# Side-chain swaps in an antibody Fv against a ThiS family protein

The target was a ThiS family protein from Halobellus limi: MDVTVYGPLRSATGGKRVSVDFEGGTVRDAVDAVVAAYPRAEGHLFGDDGRLASSVRLAVDGTAAEPDDPCPADASLSIHPAMRGG

The starting Fv, with each chain numbered sequentially: VH: EVQLVESGGGLVQPGRSLTLSCGASGFTFSDSLMHWVRQAPGKGLEWVSGISDGLNMIGYADSVKGRFIISRDNAKNSLYLHMRSLTAEDTALYYCAKGPDYGTDPDSGIQYWGQGTLVTVSS VL: QSVLTQPPSVSAAPGQKVAISCSGSTSIFDDYDVSWYQQFPGTAPKLLLYDDNKRASGIPDRFSGSKSGTSATLGITGLQTGDEAVYFCSTEYDSPVYRLFGGGTKLTVL

Predicted structure:
Amino acid sequence: MDVTVYGPLRSATGGKRVSVDFEGGTVRDAVDAVVAAYPRAEGHLFGDDGRLASSVRLAVDGTAAEPDDPCPADASLSIHPAMRGG
Amino acid sequence: EVQLVESGGGLVQPGRSLTLSCGASGFTFSDSLMHWVRQAPGKGLEWVSGISDGLNMIGYADSVKGRFIISRDNAKNSLYLHMRSLTAEDTALYYCAKGPDYGTDPDSGIQYWGQGTLVTVSS
Amino acid sequence: QSVLTQPPSVSAAPGQKVAISCSGSTSIFDDYDVSWYQQFPGTAPKLLLYDDNKRASGIPDRFSGSKSGTSATLGITGLQTGDEAVYFCSTEYDSPVYRLFGGGTKLTVL
């Protein structure tokens, strides 16, 4: 799965564009796969309660997506991190 | 083919309100991050506000926060800037500008700019 | 803005080269791409470069960009009198809808 990350996530993944192993599932499952590959991304995506922060924005193949939406294994995922101080 | 046409500028007194409009064509308006950027006479560019429906986000520069409201009407392909409590420091040419489409890798910055509409705030 | 700093002016002769700097923080330049805009008097800004070093459509290869540490640079070679303009650097900042602009650099071609 190809993943594009923005802002401070680029430091967590070591690059703007990365690849992660993902067998398909939900968009949330794809986000979990990114954190599994790049543990430093967790703090930019999840709040203290362990929930995905409401300010995180996700897209699958260029279309806005919600965590429960389907995400094919060969899709492109874009992740905009949680806004600081918002 | 992409066109952005601003309107609604003019001479207003301090403390008054004004609404700017931008008519857009030649692209899928609802997919785009849109901006207002202003330039005071003889000065540099100042980002004023941005809006993205795809990101469900609106932003404002500190200098206008609480006084200006950005909005869009995707059915009319129109961007608006509602300006209240105007001061002389708001005198500028106001550009409507198109940023990248939501969810795409930004391979362009602010690629398309209108001609601007002049706002003069003077007694 | 205080975050992106450009020299107010630079000058060089026709046929020469010039570098226009944009100073920022490591955290901004590591996290965000730089774009550059050219503005002639009485006209709207024109996108020149994006993604730090990619030229917009129709921009000749004598315009180039780089970014390293706390600095981004617009390079112009083979200067022409028609290159006389104001040049702005820009980045995304904090959230995807926010933009920063440098103060602009006036290029004079003598």
């Amino acid at each position: 799965m190809d993943v594009t990350v923005y802002g401070p996530l680029r430091s967590a993944t070591g690059g703007k564009r990365v690849s992660v192993d993902f067998e398909g599932g939900t968009v949330r499952d794809a986000v979990d796969a990114v954190v599994a590959a790049y543990p430093r991304a967790e703090g930019h995506l999840f709040g203290d309660d362990g929930r995905l922060a409401s300010s995180v924005r996700l897209a699958v193949d260029g279309t806005a997506a919600e965590p429960d939406d389907p995400c094919p294994a060969d899709a492109s995922l874009s992740i905009h991190p949680a806004m600081r101080g918002g | 083919e992409v066109q952005l046409v601003e309107s609604g500028g003019g001479l207003v007194q301090p403390g008054r309100s004004l609404t700017l409009s931008c008519g857009a064509s030649g692209f899928t308006f609802s997919d785009s991050l849109m901006h207002w950027v202003r330039q005071a006479p003889g000065k540099g560019l100042e980002w004023v506000s941005g809006i993205s429906d795809g990101l469900n986000m609106i932003g404002y520069a500190d200098s206008v926060k609480g006084r200006f409201i950005i909005s869009r009407d995707n059915a009319k392909n129109s961007l608006y800037l509602h300006m209240r409590s105007l001061t002389a420091e708001d005198t500028a040419l106001y550009y409507c500008a198109k940023g990248p489409d939501y969810g795409t890798d930004p391979d362009s910055g602010i690629q398309y700019w209108g001609q601007g509409t002049l706002v003069t705030v003077s007694s | 803005q205080s975050v992106l700093t450009q020299p107010p002016s630079v000058s060089a002769a026709p046929g020469q080269k010039v570098a226009i700097s944009c100073s920022g923080s490591t955290s901004i330049f590591d996290d965000y791409d730089v774009s550059w805009y050219q503005q002639f008097p009485g006209t709207a800004p024109k996108l020149l470069l994006y993604d730090d070093n990619k030229r917009a459509s129709g921009i000749p290869d004598r315009f180039s960009g780089s970014k390293s540490g706390t600095s981004a640079t617009l390079g112009i070679t083979g200067l022409q009198t028609g290159d006389e303009a104001v040049y702005f650097c820009s980045t995304e900042y904090d959230s995807p809808v926010y933009r920063l602009f440098g103060g602009g650099t006036k290029l004079t071609v003598l």

All structures and binding outcomes here were predicted by computation, and none was measured.

1. L:D51→E, in light-chain CDR-L2, was predicted to bind more strongly than the starting design. The aspartate had formed a salt bridge with target K16, whereas the glutamate bridged to both K16 and R17. Its extra methylene probably gave the carboxylate the reach to serve both basic neighbours. This variant became the template, the best design so far and the basis for further swaps.

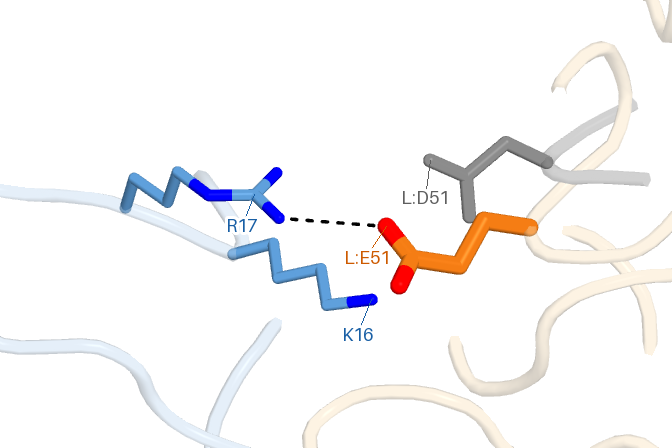
L:D51→E, with the old side chain in gray, the new one in orange, and target K16 and R17 in blue. Only one of the repeated predictions is pictured each time, with dashes for its possible hydrogen bonds; the discussion ignores those that don't recur across predictions.

2. Introducing H:S52→A in heavy-chain CDR-H2 gave no real shift in modelled binding. Neither residue held a steady contact with the target, so the hydroxyl seemed dispensable. Nearby, H:M57 replaced H:L55 in packing against target R57, while L:P96 met target H80. The template stayed as it was.

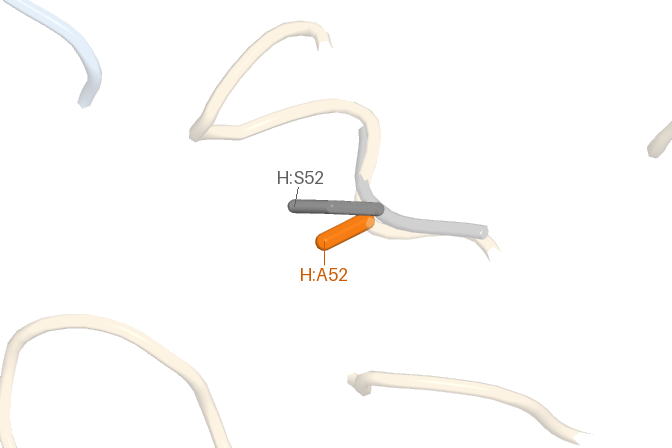
H:S52→A, with the old binder laid onto the new pose and no target residue close enough to draw.

3. In silico, L:Y98→G left affinity about the same. The CDR-L3 tyrosine had rested against target G86 and hydrogen-bonded to its backbone, and glycine did neither. G86 ends the target chain, and a hold on a presumably mobile tail may have been worth little. The swap was not kept.

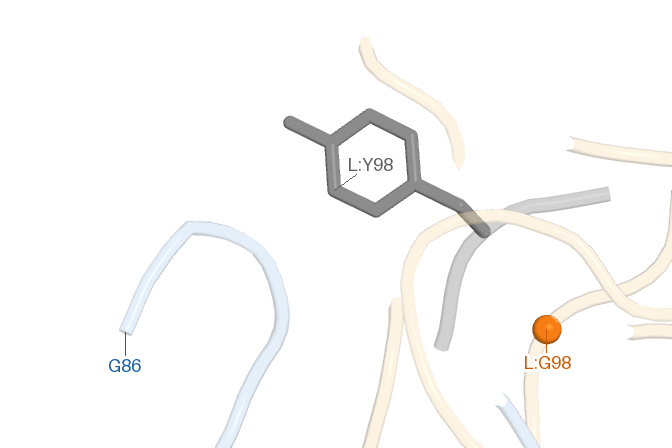
L:Y98→G beside target G86.

4. With H:G54→V + L:P96→I set against the template, the predicted advantage went to the variant. In CDR-L3, the template's proline had no stable contact, but isoleucine packed against target H80. H:V54 merely grazed target A64, as the glycine had grazed R57. H:Y102 also gained a hydrogen bond to H80, and H:M57 took over from H:L55 in packing against R57. Better enclosure of H80 was a plausible cause, though neither swap could be credited alone. Both were carried forward.

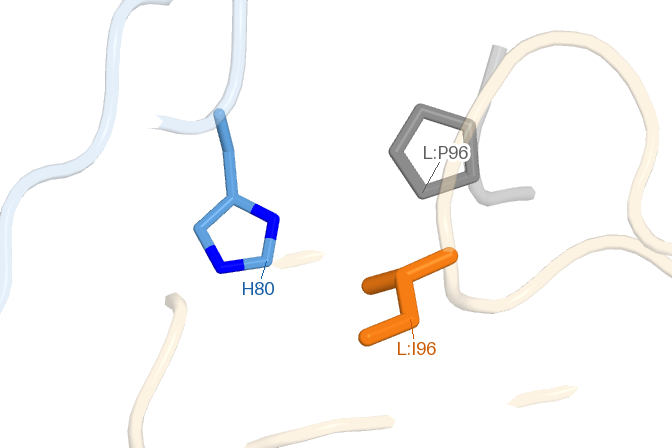
L:P96→I beside target H80.

5. Judged against the template, H:Q111→A conferred no appreciable change in computed binding. This CDR-H3 position made no lasting contact with either side chain, and a new contact between H:Y102 and target G62 brought no evident benefit. The glutamine stayed.

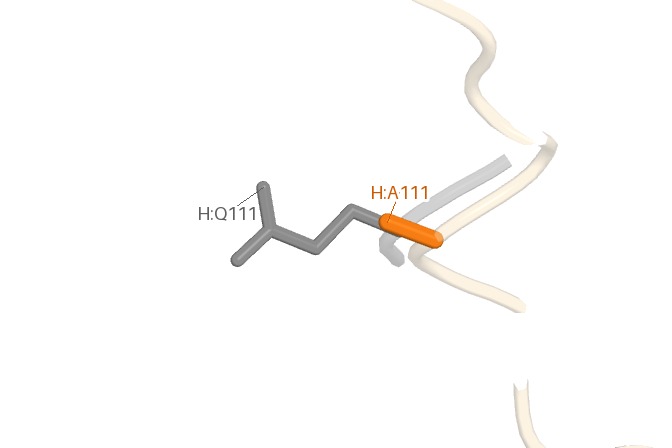
H:Q111→A, with no target residue near enough to show.

6. L:D31→G + L:D94→E came out far weaker than the template in the prediction. L:D31, in CDR-L1, had lain against target G7 and P8, hydrogen-bonding to S11 and, through its own backbone, to R10. Glycine offered only a main-chain hydrogen bond with G7. In CDR-L3, L:E94 lay against target M83 but lacked the aspartate's bond to the R84 backbone. The stripped CDR-L1 site looked the likelier cause, but this pair could not establish that, and both swaps were dropped.

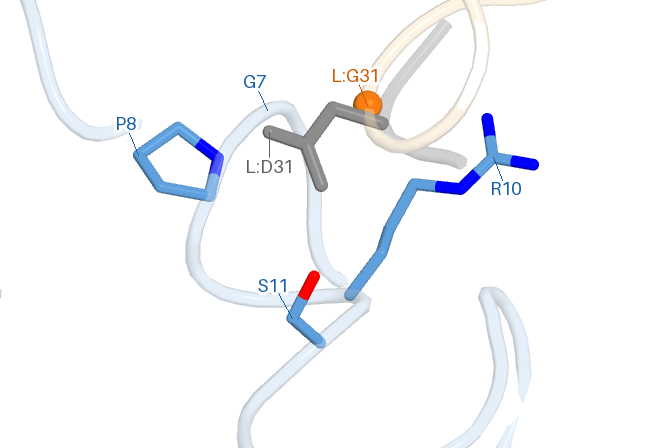
L:D31→G with target G7, P8, R10 and S11.

7. Introducing H:N56→G brought an improvement in predicted binding, and the swap joined the template. Both residues only brushed target R57, and the one contact gained was H:Y102 against target G62, which had appeared without benefit in trial 5. The contacts therefore did not explain the gain. Glycine may have eased the backbone turn of CDR-H2.

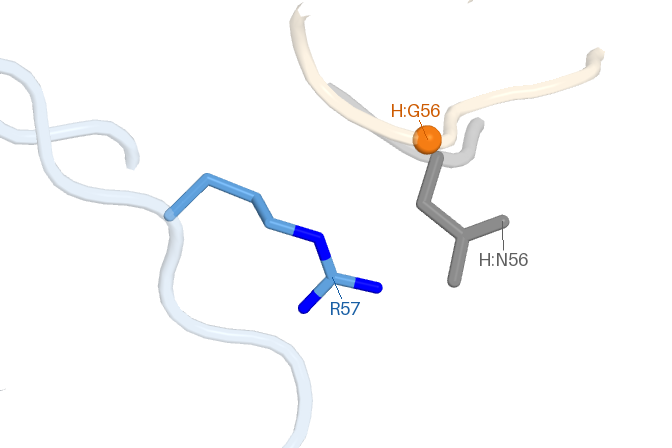
H:N56→G beside target R57.

8. In silico, H:Q111→A, now made on the updated template, lowered affinity and was discarded. Again neither residue engaged the target steadily, leaving no direct explanation. Since the same swap had been neutral before H:N56→G, its cost may have depended on the surrounding loops.

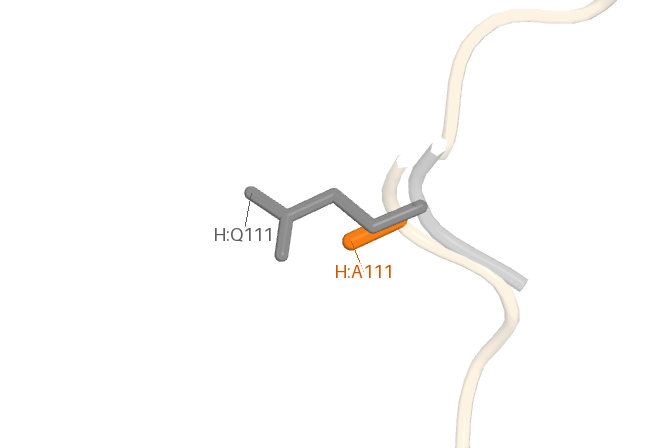
H:Q111→A, with no target residue within drawing distance.

9. Between L:D31→Y + L:Y32→I and the template, the modelled advantage lay with the template, which was retained. L:Y31 lay across target R10, S11 and G14 without the aspartate's hydrogen bonds, while L:I32 lost the tyrosine's contact with G7 and scarcely reached R10. The pose shifted, bringing L:I28 onto target P8, pairing L:E92 with R10 and separating L:K67 from that arginine's like charge. These gains apparently did not repay the loss of the original CDR-L1 fit.

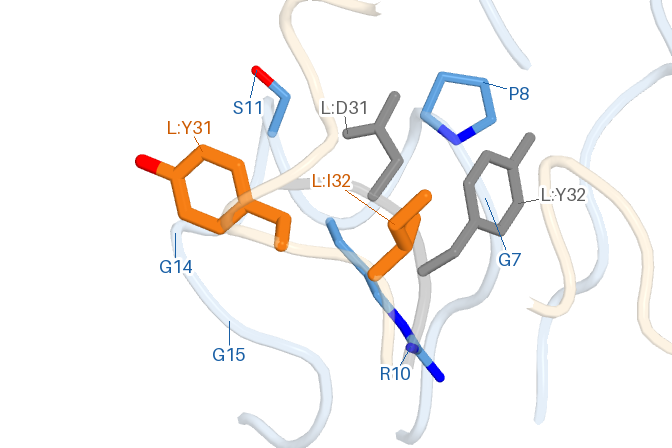
L:D31→Y + L:Y32→I with target G7, P8, R10, S11, G14 and G15.

10. Judged against the template, L:E51→D conferred greatly diminished binding in the model. This reversal of the first swap kept the salt bridge to target K16 but lost the one to R17, and a new hydrogen bond from H:Y102 to target S78 did not compensate. Both directions now suggested that the length of the acid mattered, and the glutamate stayed.

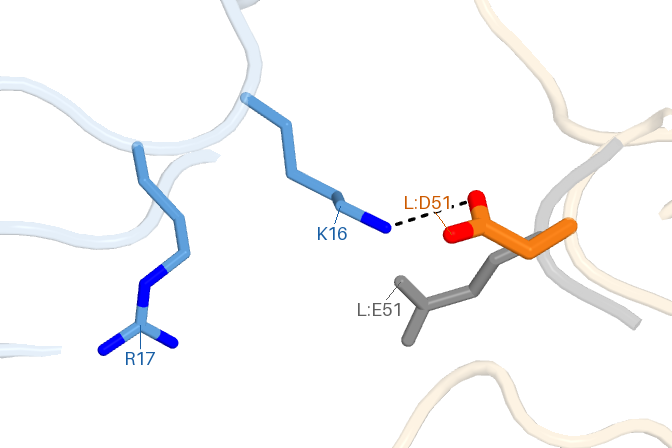
L:E51→D beside target K16 and R17.

11. H:Y102→H was computed to bind more weakly than the template and was set aside. The CDR-H3 tyrosine had nestled against target A59, G62 and H80 and hydrogen-bonded to H80, whereas histidine only skimmed G62. The smaller, more polar ring probably could not span that surface.

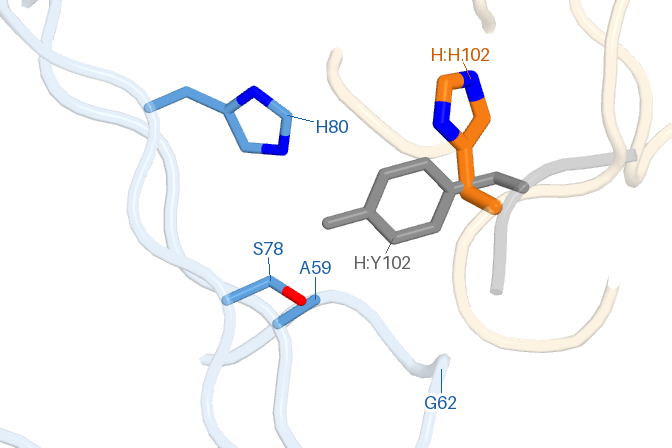
H:Y102→H with target A59, G62, S78 and H80.

12. Introducing L:D31→G alone produced a steep decline in predicted binding. Glycine preserved the backbone hydrogen bond to target R10, but gave up the bond to S11 and the packing against G7 and P8. A bond gained between L:D94 and the target R84 backbone did not rescue it. Removing this side chain was thus enough for a large loss like that of trial 6, and the aspartate remained.

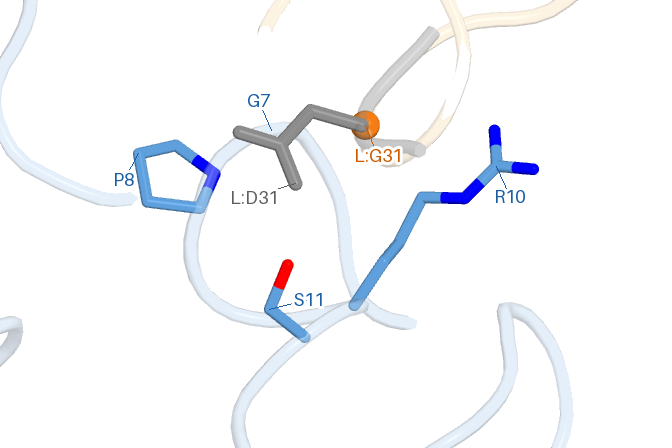
L:D31→G beside target G7, P8, R10 and S11.

13. In silico, H:L55→D + L:Y32→L lowered affinity sharply, and the pair was rejected. H:L55 had leaned on target H80 with its backbone bonded to R57, and L:Y32 had covered target G7. The variant could not be placed reliably on the target, so its contacts were unknown. Putting a charge where leucine had packed may have been costly, but either swap could have been responsible.

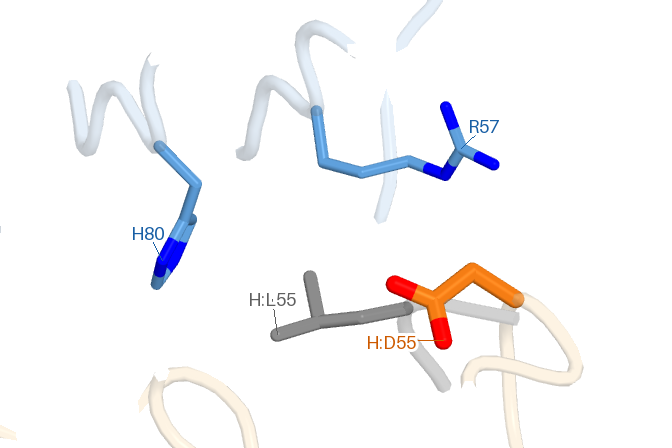
H:L55→D near target R57 and H80, with the variant laid onto the earlier design's pose.

14. For H:L55→A + L:D94→T against the template, predicted binding favored the template, and neither swap was kept. Alanine retained the backbone bond to target R57 but no longer reached H80. L:T94 settled against target G86, where the aspartate had only brushed M83 and R84. H:Y102 moved against R57, losing A59, G62 and its hydrogen bond to H80. The leucine may have helped seat that tyrosine, although the paired swap left this uncertain.

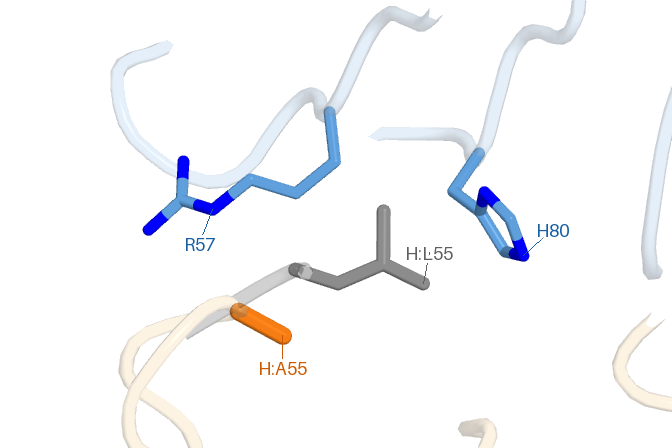
H:L55→A beside target R57 and H80.

15. Judged against the template, H:S52→A + L:Y98→M conferred improved binding in the model, and both were adopted. Neither position touched the target consistently, before or after. Elsewhere, H:L55 regained its packing against target R57, and L:D94 bonded to the R84 backbone, which suggested an indirect effect. H:S52→A alone had been neutral, but on an older template, so the gain could not be assigned to the methionine.

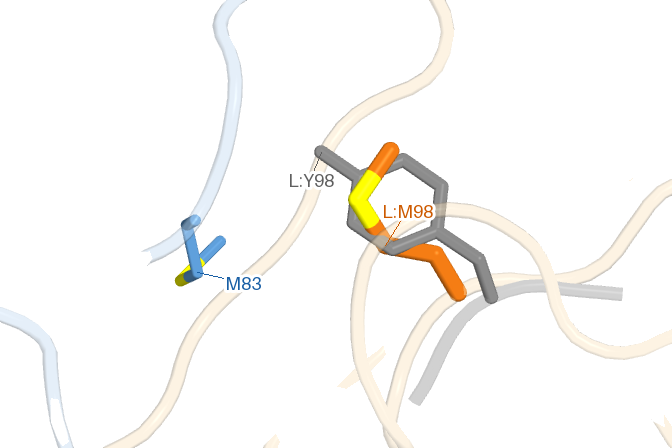
L:Y98→M near target M83.

16. H:Y102→D was predicted to be far weaker than the template and was not taken up. Aspartate made no stable contact, forfeiting the tyrosine's hold on target A59, G62 and H80. The damage also spread: H:D107 lost its hydrogen bond to target Y6 and its salt bridge to R17, and L:D94 let go of R84. Together with the histidine result, this pointed to a need for a large ring with tyrosine's reach.

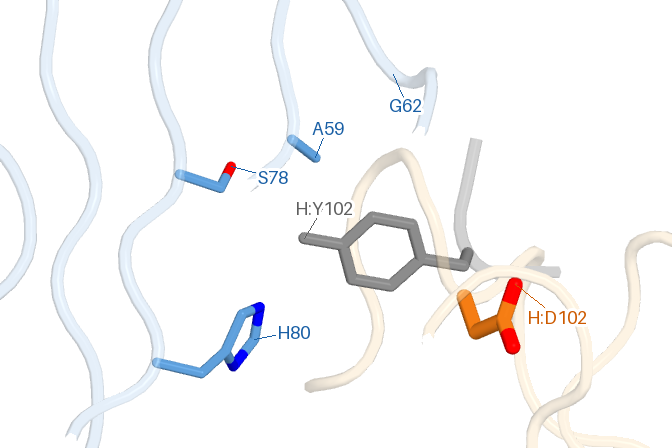
H:Y102→D with target A59, G62, S78 and H80.

The best design was the template from trial 15, carrying H:S52→A + H:G54→V + H:N56→G + L:D51→E + L:P96→I + L:Y98→M. It was predicted to bind far better than the start, with a confidently modelled interface.

Its sequence: VH: EVQLVESGGGLVQPGRSLTLSCGASGFTFSDSLMHWVRQAPGKGLEWVSGIADVLGMIGYADSVKGRFIISRDNAKNSLYLHMRSLTAEDTALYYCAKGPDYGTDPDSGIQYWGQGTLVTVSS VL: QSVLTQPPSVSAAPGQKVAISCSGSTSIFDDYDVSWYQQFPGTAPKLLLYEDNKRASGIPDRFSGSKSGTSATLGITGLQTGDEAVYFCSTEYDSIVMRLFGGGTKLTVL

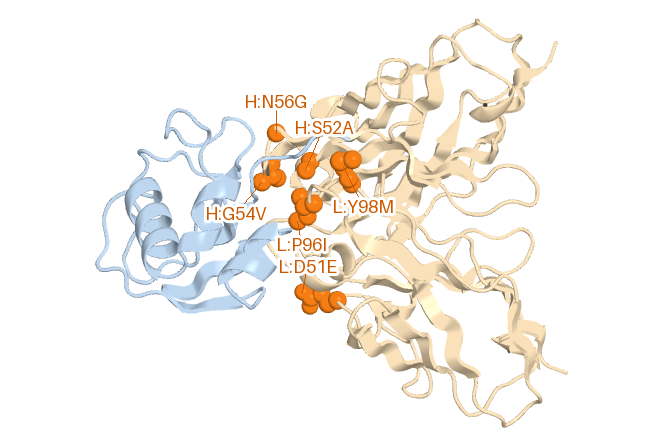
The whole final complex, with the target in pale blue, the binder in pale orange and the side chains that differ from the start as orange spheres.

The predictions favored a binder that met the target's basic patch with well-placed acids. Glutamate at L:51 reached both K16 and R17, and aspartate at L:31 fitted against G7 and P8 while bonding to S11. L:D33 paired with R10 and K16, and H:D107 with K16 and R17, although neither was varied.

Around target R57 and H80, the predictions favored bulky, largely nonpolar side chains. Tyrosine at H:102 had the clearest support. Leucine at H:55 and isoleucine at L:96 were tested only in paired swaps, as was the tyrosine at L:32 over target G7. Glycine was preferred to asparagine at H:56 despite hardly meeting the target. The changes to avoid were shortening the acid at L:51, removing the side chain at L:31, and putting small or charged residues into the packing around H80.